The target is a Streptomyces protein with a barstar (barnase inhibitor) domain; the sequence here may cover just that domain. Its site takes in two helices, neighbouring strands and loops, and the N-terminal segment.

Target: MTLDPQPLAPALASAEEAGWTTVRLDLDGVRSKAALMRRCAAALRVPEWFGGNWDALADALIDLSWLPDAPGRLLAVTSWRGYAAERAEDWETLGEVLEEAVDFWRGQRGAPPLTVVLAG

Starting antibody Fv: VH: EVQLVQSGAEVKKPGASVKVSCKASGYTFTSDYMHWVRQAPGQGLEWIGGIVPVRGIAYYRRKFQGRVTMTADTSTSTVYMELSSLRSEDTAVYYCARDRYGDNWWTDPLAYWGQGTLVTVSS VL: DVQVTQSPSSLSASVGDRVTITCRSSQSIQGFMGSKLFSWYLHKPGKAPQLLIYDISSLESGVPDRFSGSGSGTDFTLTISSLQPEDFATYYCLQDGLSIYTFGQGTKVEIK

The predicted pose of the binder on its target:
Amino acid sequence: MTLDPQPLAPALASAEEAGWTTVRLDLDGVRSKAALMRRCAAALRVPEWFGGNWDALADALIDLSWLPDAPGRLLAVTSWRGYAAERAEDWETLGEVLEEAVDFWRGQRGAPPLTVVLAG
Amino acid sequence: EVQLVQSGAEVKKPGASVKVSCKASGYTFTSDYMHWVRQAPGQGLEWIGGIVPVRGIAYYRRKFQGRVTMTADTSTSTVYMELSSLRSEDTAVYYCARDRYGDNWWTDPLAYWGQGTLVTVSS
Amino acid sequence: DVQVTQSPSSLSASVGDRVTITCRSSQSIQGFMGSKLFSWYLHKPGKAPQLLIYDISSLESGVPDRFSGSGSGTDFTLTISSLQPEDFATYYCLQDGLSIYTFGQGTKVEIK
């Protein structure tokens, strides 16, 4: 995942002022794919059908119909450096899944966009 | 059709303040980001700052912090920019501009522009 | 504090010429995933600026297809494939984020 870290507070303040929904994915203490999937499900408030795998996460990210109706969505990834260092392959996969979801929503005219920031 | 209509030209002395207005029409004046941009004679475009009218929260370029205040009146769909402690270097055309918020508000920056307001600062 | 360096500051060209204007930013637009927050404007004296290109390469409605934009990271280009009489103007790039907008200093395109 090639994404330049940004100060979190200004990014959240900008999203709040625009009326965007913010989702915080905190990776503090996350050391496995299973733990990552639980954190993603909790952060995104994914319904009980969530299968806890990459395909299920990708499907959830292009749905998001259970989140509040808003002009846009910001996913803020926090405390991520430890996970990225220890689980580099899964970190890369997460980036690909997120990028595909971001691109999906930009292609859906009339739908709220999704973007991602790395807190740092 | 979206229109941004600005107040008329101003002549001010150094040390005074100026307040320029920008009235929006042709859309719902809600969570849109409104911006102010200026151009001094012989200079390029310079972003001053922006405001979210619904919340009245503004962000300013550091150079202008302490001298600029942006406000909004949602009941009249009007934003204001006030610049204080004027100097001759503040002589410029001041534009309000709006992002296009269609499906992706932050990808179409400054899509709509007001006609500009000339502010002249002279002794 | 993002800085955007635009070059050249001015150029002289003839109708029909290919014109290339570049901007270099001190900060990559990869701060937000999928970000394409880089745009180009045309400005003529006595008129408001006009949006030409948004999202790096997307043409604004009503803008002729002789205009094109490209770039990534910190380096961006506006190209006019065959300059027309109405294209003599000053051009500006803009890098935007969620809250901070930064213009390049402008490129004045003049008749040779």

All structures and binding outcomes here are computed, not measured. Residues are numbered sequentially along each chain, and binder residues are marked VH or VL. Each design makes one swap in the template, the best variant so far. The first template is the starting Fv, which cannot be placed reliably on the target.

## Design 1: VL Q30T

Predicted binding improves after VL Q30T. The Fv now takes a defined position, with VL Thr30 in CDR-L1 hydrogen bonding to target Asp4. A short hydroxyl side chain may hold this carboxylate more steadily than flexible glutamine. The swap carries forward.

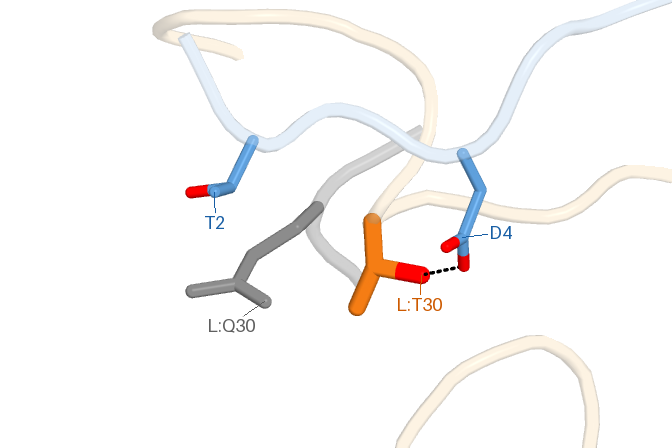
VL Q30T beside target Thr2 and Asp4, with the old side chain gray, the new one orange and target residues blue. In every panel, a dashed line is a polar contact in that particular model; only those that persist from model to model count as bonds in the text.

## Design 2: VL F32R

With VL F32R in place, the Fv is predicted to bind far worse. VL Phe32 rests against target Ala11, Leu74 and Val117, whereas the arginine variant has no dependable placement. This nonpolar patch probably cannot compensate for burying a charge. The template stands.

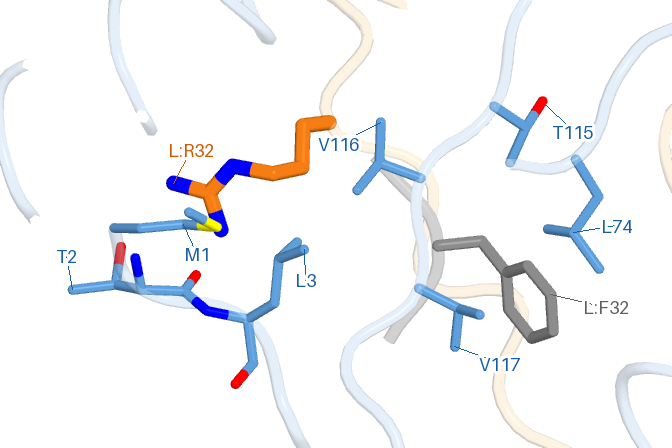
VL F32R laid onto the template's pose, with target residues including Leu74 and Val117.

## Design 3: VL G97H

Once VL G97H is made, the Fv is expected to grip far more tightly than the template. Glycine at this CDR-L3 position makes no lasting contact, while histidine lies against target Ser14 and hydrogen bonds to it, plausibly anchoring the loop to that helix. Contacts shift elsewhere too, including a new salt bridge from VH Arg62 to target Glu16. This design becomes the template.

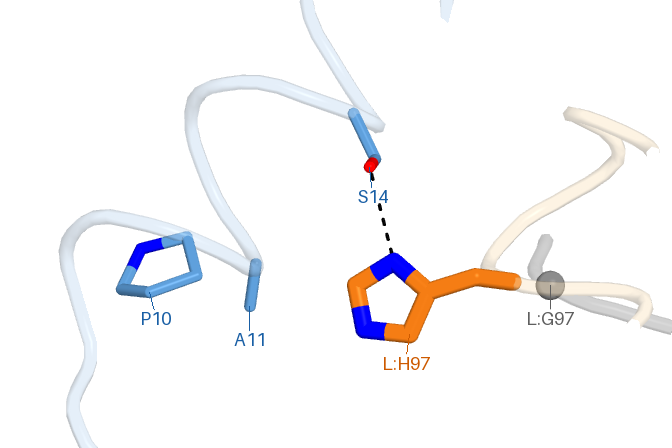
VL G97H with target Pro10, Ala11 and Ser14.

## Design 4: VH Y101R

Think of VH Y101R as a predicted upgrade to binding. The CDR-H3 tyrosine leans on target Arg109; arginine instead hydrogen bonds to the backbone of target Ala111, a role that suits its long reach and donor groups. VH Asp108 also gains a salt bridge to target Arg106. The swap is kept.

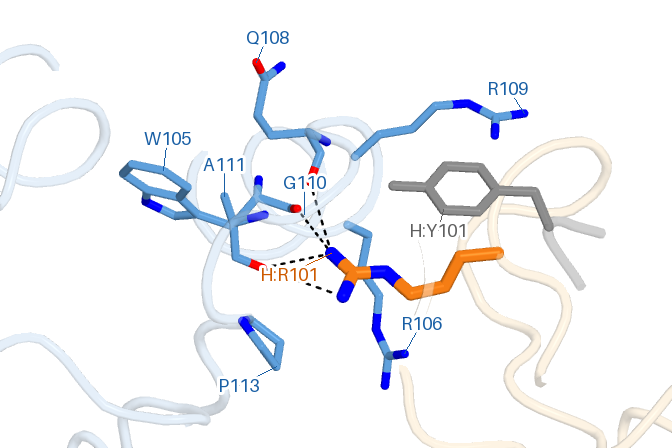
VH Y101R with target residues including Arg106, Arg109 and Ala111.

## Design 5: VL M33Y

Following VL M33Y, the Fv is predicted to bind far less tightly. VL Met33 nestles among target Met1, Leu3, Leu98, Glu99, Val102 and Val116, and its backbone hydrogen bonds to target Thr115 and Val116. Tyrosine only grazes Glu99, suggesting that a rigid ring cannot enter the pocket that flexible methionine fills. Methionine stays.

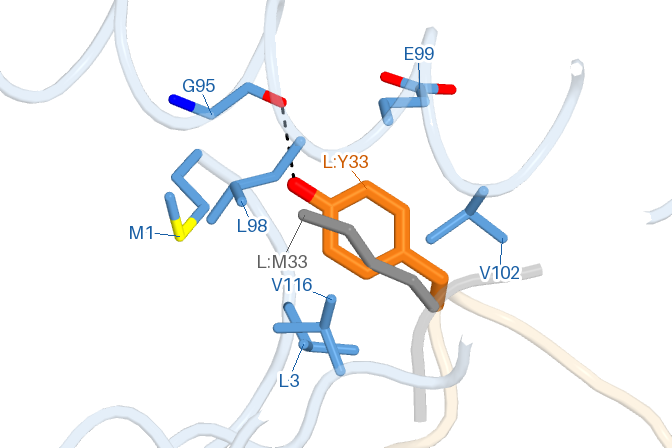
VL M33Y with target residues including Leu3, Leu98, Glu99 and Val116.

## Design 6: VL G31Y

Modelled binding deteriorates sharply after VL G31Y. VL Gly31 skims the target's N-terminal segment and its Val116 to Leu118 strand. Tyrosine brushes only target Leu3, and VL Thr30 loses its bond to target Asp4. The added bulk probably displaces CDR-L1, and the swap is dropped.

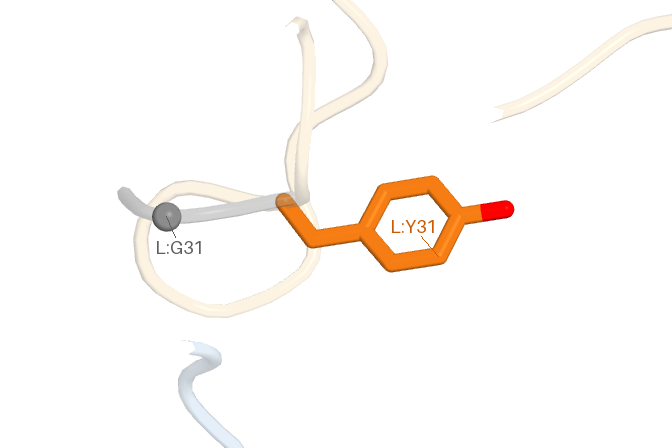
VL G31Y with the template laid onto the new pose and no target residue near enough to draw.

## Design 7: VL L98H

With VL L98H in place, predicted binding is far worse. VL Leu98 in CDR-L3 sits among target Ala11, Ser14, Ala15, Trp20 and Leu74, with a backbone hydrogen bond to Trp20. Histidine leaves the complex uncertain, perhaps because its polar ring suits this mostly hydrophobic pocket poorly. The template is unchanged.

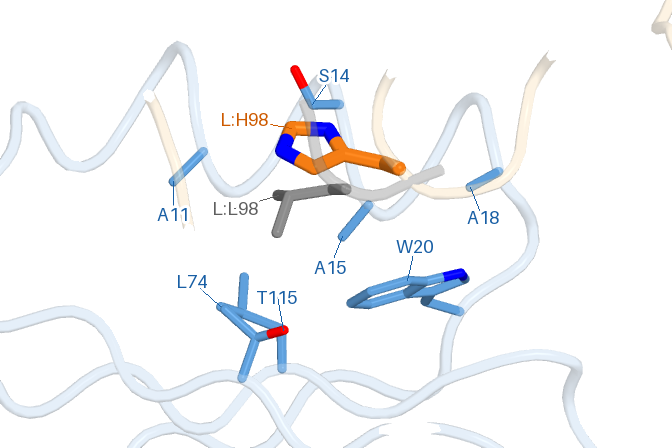
VL L98H with target residues including Ala11, Ala15, Trp20 and Leu74.

## Design 8: VL I100D

Once VL I100D is made, the modelled grip is far looser. VL Ile100 lies against target Glu17 and Ala18, but with aspartate no reliable binding position emerges. Lost nonpolar contact and repulsion from Glu17 are both plausible causes. Isoleucine is retained.

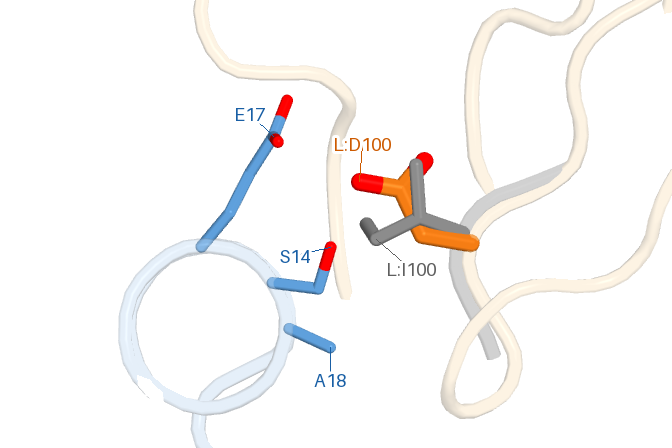
VL I100D laid onto the template's pose, with target Ser14, Glu17 and Ala18.

## Design 9: VL L98Y

VL L98Y amounts to a large predicted downgrade. Tyrosine keeps most of leucine's contacts and hydrogen bonds to the backbone of target Ala11, so local contacts do not explain the result. Farther away, VH Tyr33, Arg55 and Ile57 lose contacts with the target's Asp69 to Pro71 loop while other VH contacts form. The larger ring may shift the whole Fv. Leucine stays.

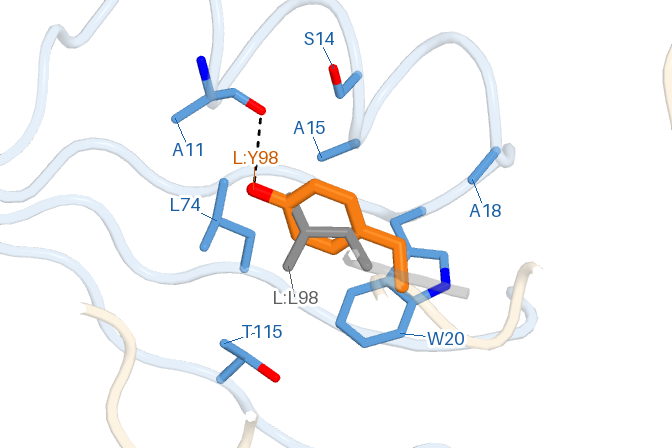
VL L98Y with target residues including Ala11, Ser14, Trp20 and Leu74.

## Design 10: VL H97Q

Following VL H97Q, the Fv is expected to bind less tightly. The hydrogen bond from VL His97 to target Ser14 gives way to a glancing contact. Glutamine can also form hydrogen bonds, but may position its polar groups less precisely than the ring does. The template keeps histidine.

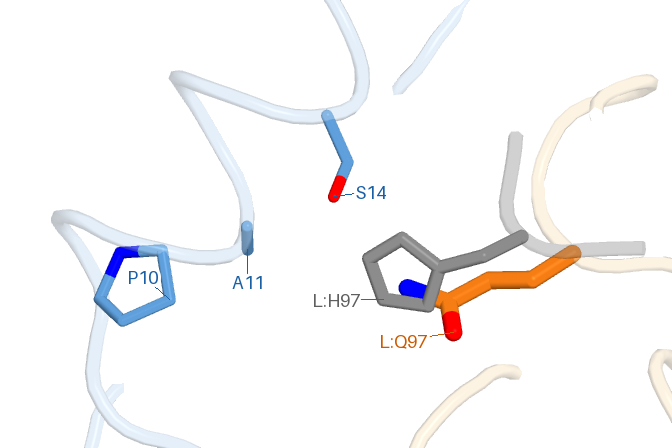
VL H97Q with target Pro10, Ala11 and Ser14.

## Design 11: VL L98R

Computed binding deteriorates greatly after VL L98R. Leucine's fit against target Trp20 and Leu74 is replaced by an ill-defined complex. Arginine is probably too long and too costly to strip of water here. The swap is not kept.

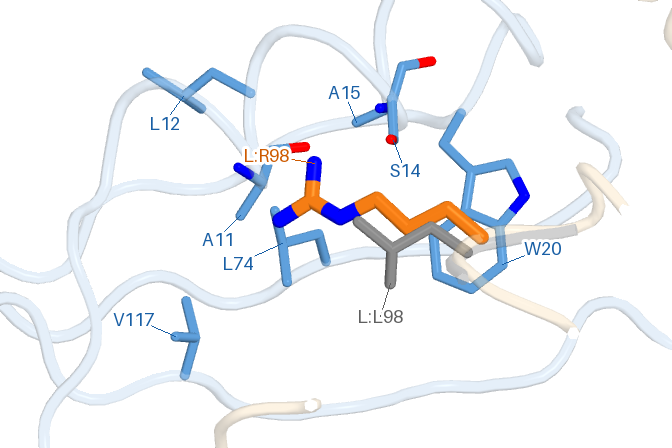
VL L98R laid onto the template's pose, with target residues including Ala15, Trp20 and Leu74.

## Design 12: VH R101P

With VH R101P in place, the Fv is predicted to bind worse. Proline cannot donate arginine's hydrogen bond to the target Ala111 backbone and only brushes target Arg109. The salt bridge from VH Arg61 to target Glu17 also disappears, suggesting a wider shift. Arginine remains.

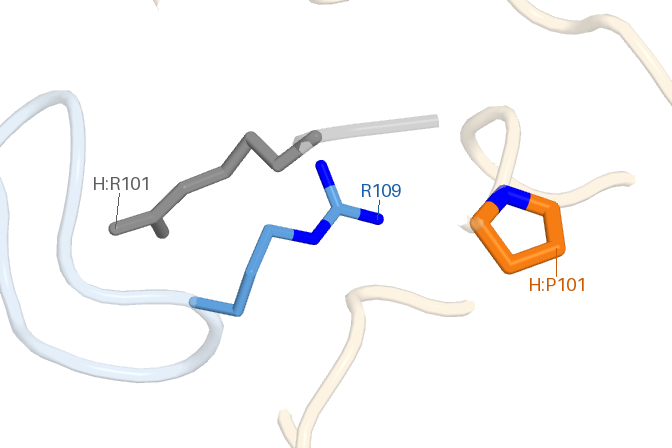
VH R101P near target Arg109, with the template laid onto the new pose.

## Design 13: VL G31T

Once VL G31T is made, the expected grip is far looser than the template's. Threonine makes only faint contact with target Leu3 and Thr115. As with tyrosine, VL Thr30 loses target Asp4 and VL Phe32 loses target Ala11. The loop seems to need glycine's small size or backbone freedom, and glycine stays.

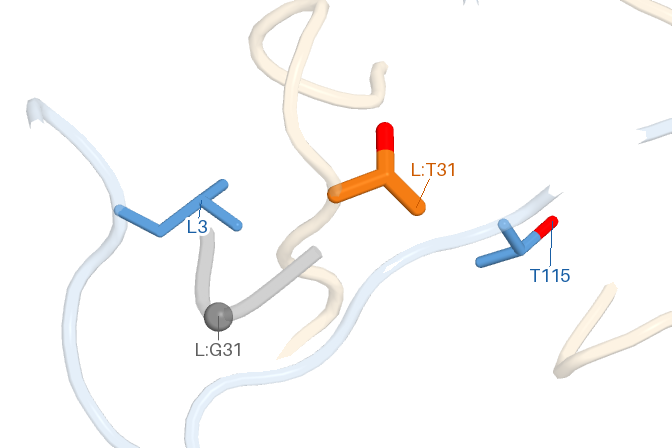
VL G31T near target Leu3 and Thr115, with the template laid onto the new pose.

## Design 14: VL L98S

Think of VL L98S as a large downgrade in predicted binding. The Fv no longer settles convincingly on the target. Serine is probably too small and polar to replace leucine between target Ala15, Trp20 and Leu74. The template stands.

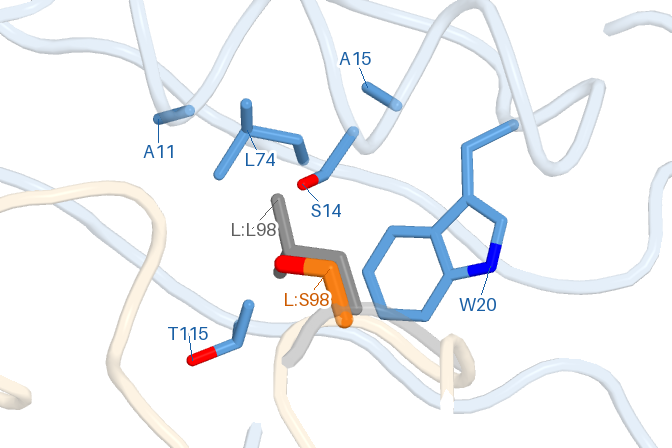
VL L98S laid onto the template's pose, with target residues including Ala15, Trp20 and Leu74.

## Design 15: VL T30Y

Following VL T30Y, the Fv is predicted to bind far less tightly. Tyrosine trades the hydrogen bond to target Asp4 for packing against target Gln6, Ala11 and Val117. VL Phe32 loses its own contact with Ala11, so the new ring may crowd it. Threonine is retained.

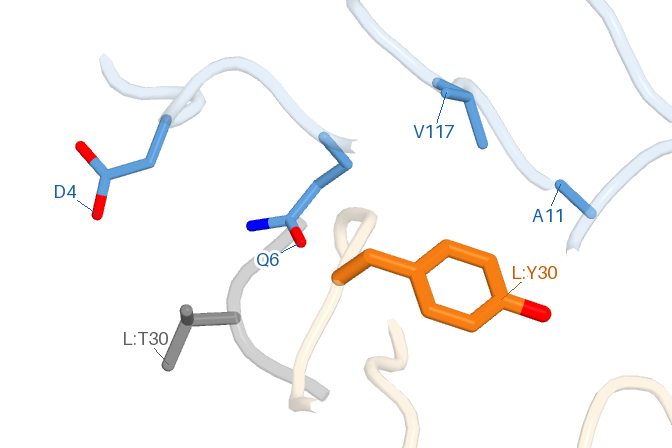
VL T30Y with target Asp4, Gln6, Ala11 and Val117.

## Final design and target preferences

The best variant is Design 4, which carries VL Q30T, VL G97H and VH Y101R and is predicted to bind far better than the starting Fv, with a well-defined interface.

Final Fv: VH: EVQLVQSGAEVKKPGASVKVSCKASGYTFTSDYMHWVRQAPGQGLEWIGGIVPVRGIAYYRRKFQGRVTMTADTSTSTVYMELSSLRSEDTAVYYCARDRRGDNWWTDPLAYWGQGTLVTVSS VL: DVQVTQSPSSLSASVGDRVTITCRSSQSITGFMGSKLFSWYLHKPGKAPQLLIYDISSLESGVPDRFSGSGSGTDFTLTISSLQPEDFATYYCLQDHLSIYTFGQGTKVEIK

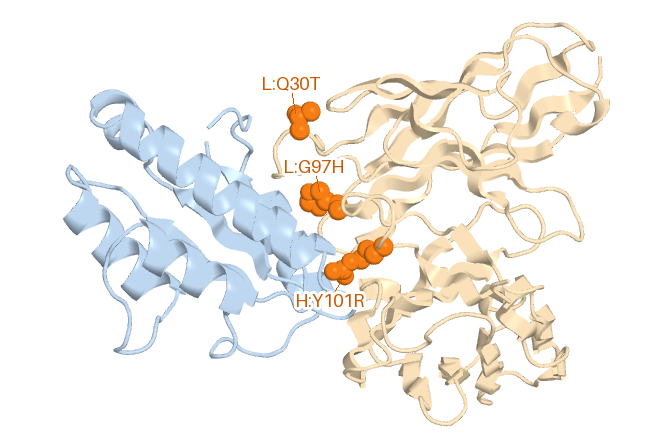
The final complex, with the target pale blue, the Fv pale orange and the side chains changed from the start as orange spheres.

The predictions favor hydrophobic anchors of the right shape: flexible VL Met33 in the pocket by target Val102 and Val116, aromatic VL Phe32 against target Leu74 and Val117, VL Leu98 beside target Trp20, and VL Ile100 on target Ala18. Around these they favor well-placed hydrogen bonds, from VL Thr30 to target Asp4, VL His97 to target Ser14, and VH Arg101 to the target Ala111 backbone. Modelled salt bridges from VH to target Glu17, Asp69, Arg106 and Arg109 extend the interface, though no swap tests them directly.

The predictions disfavor charge at VL 32, acid at VL 100, tyrosine at VL 30 or 33, glutamine at VL 97 and proline at VH 101. They also favor leaving VL Gly31 and VL Leu98 alone, since every replacement tried there carries a large predicted cost.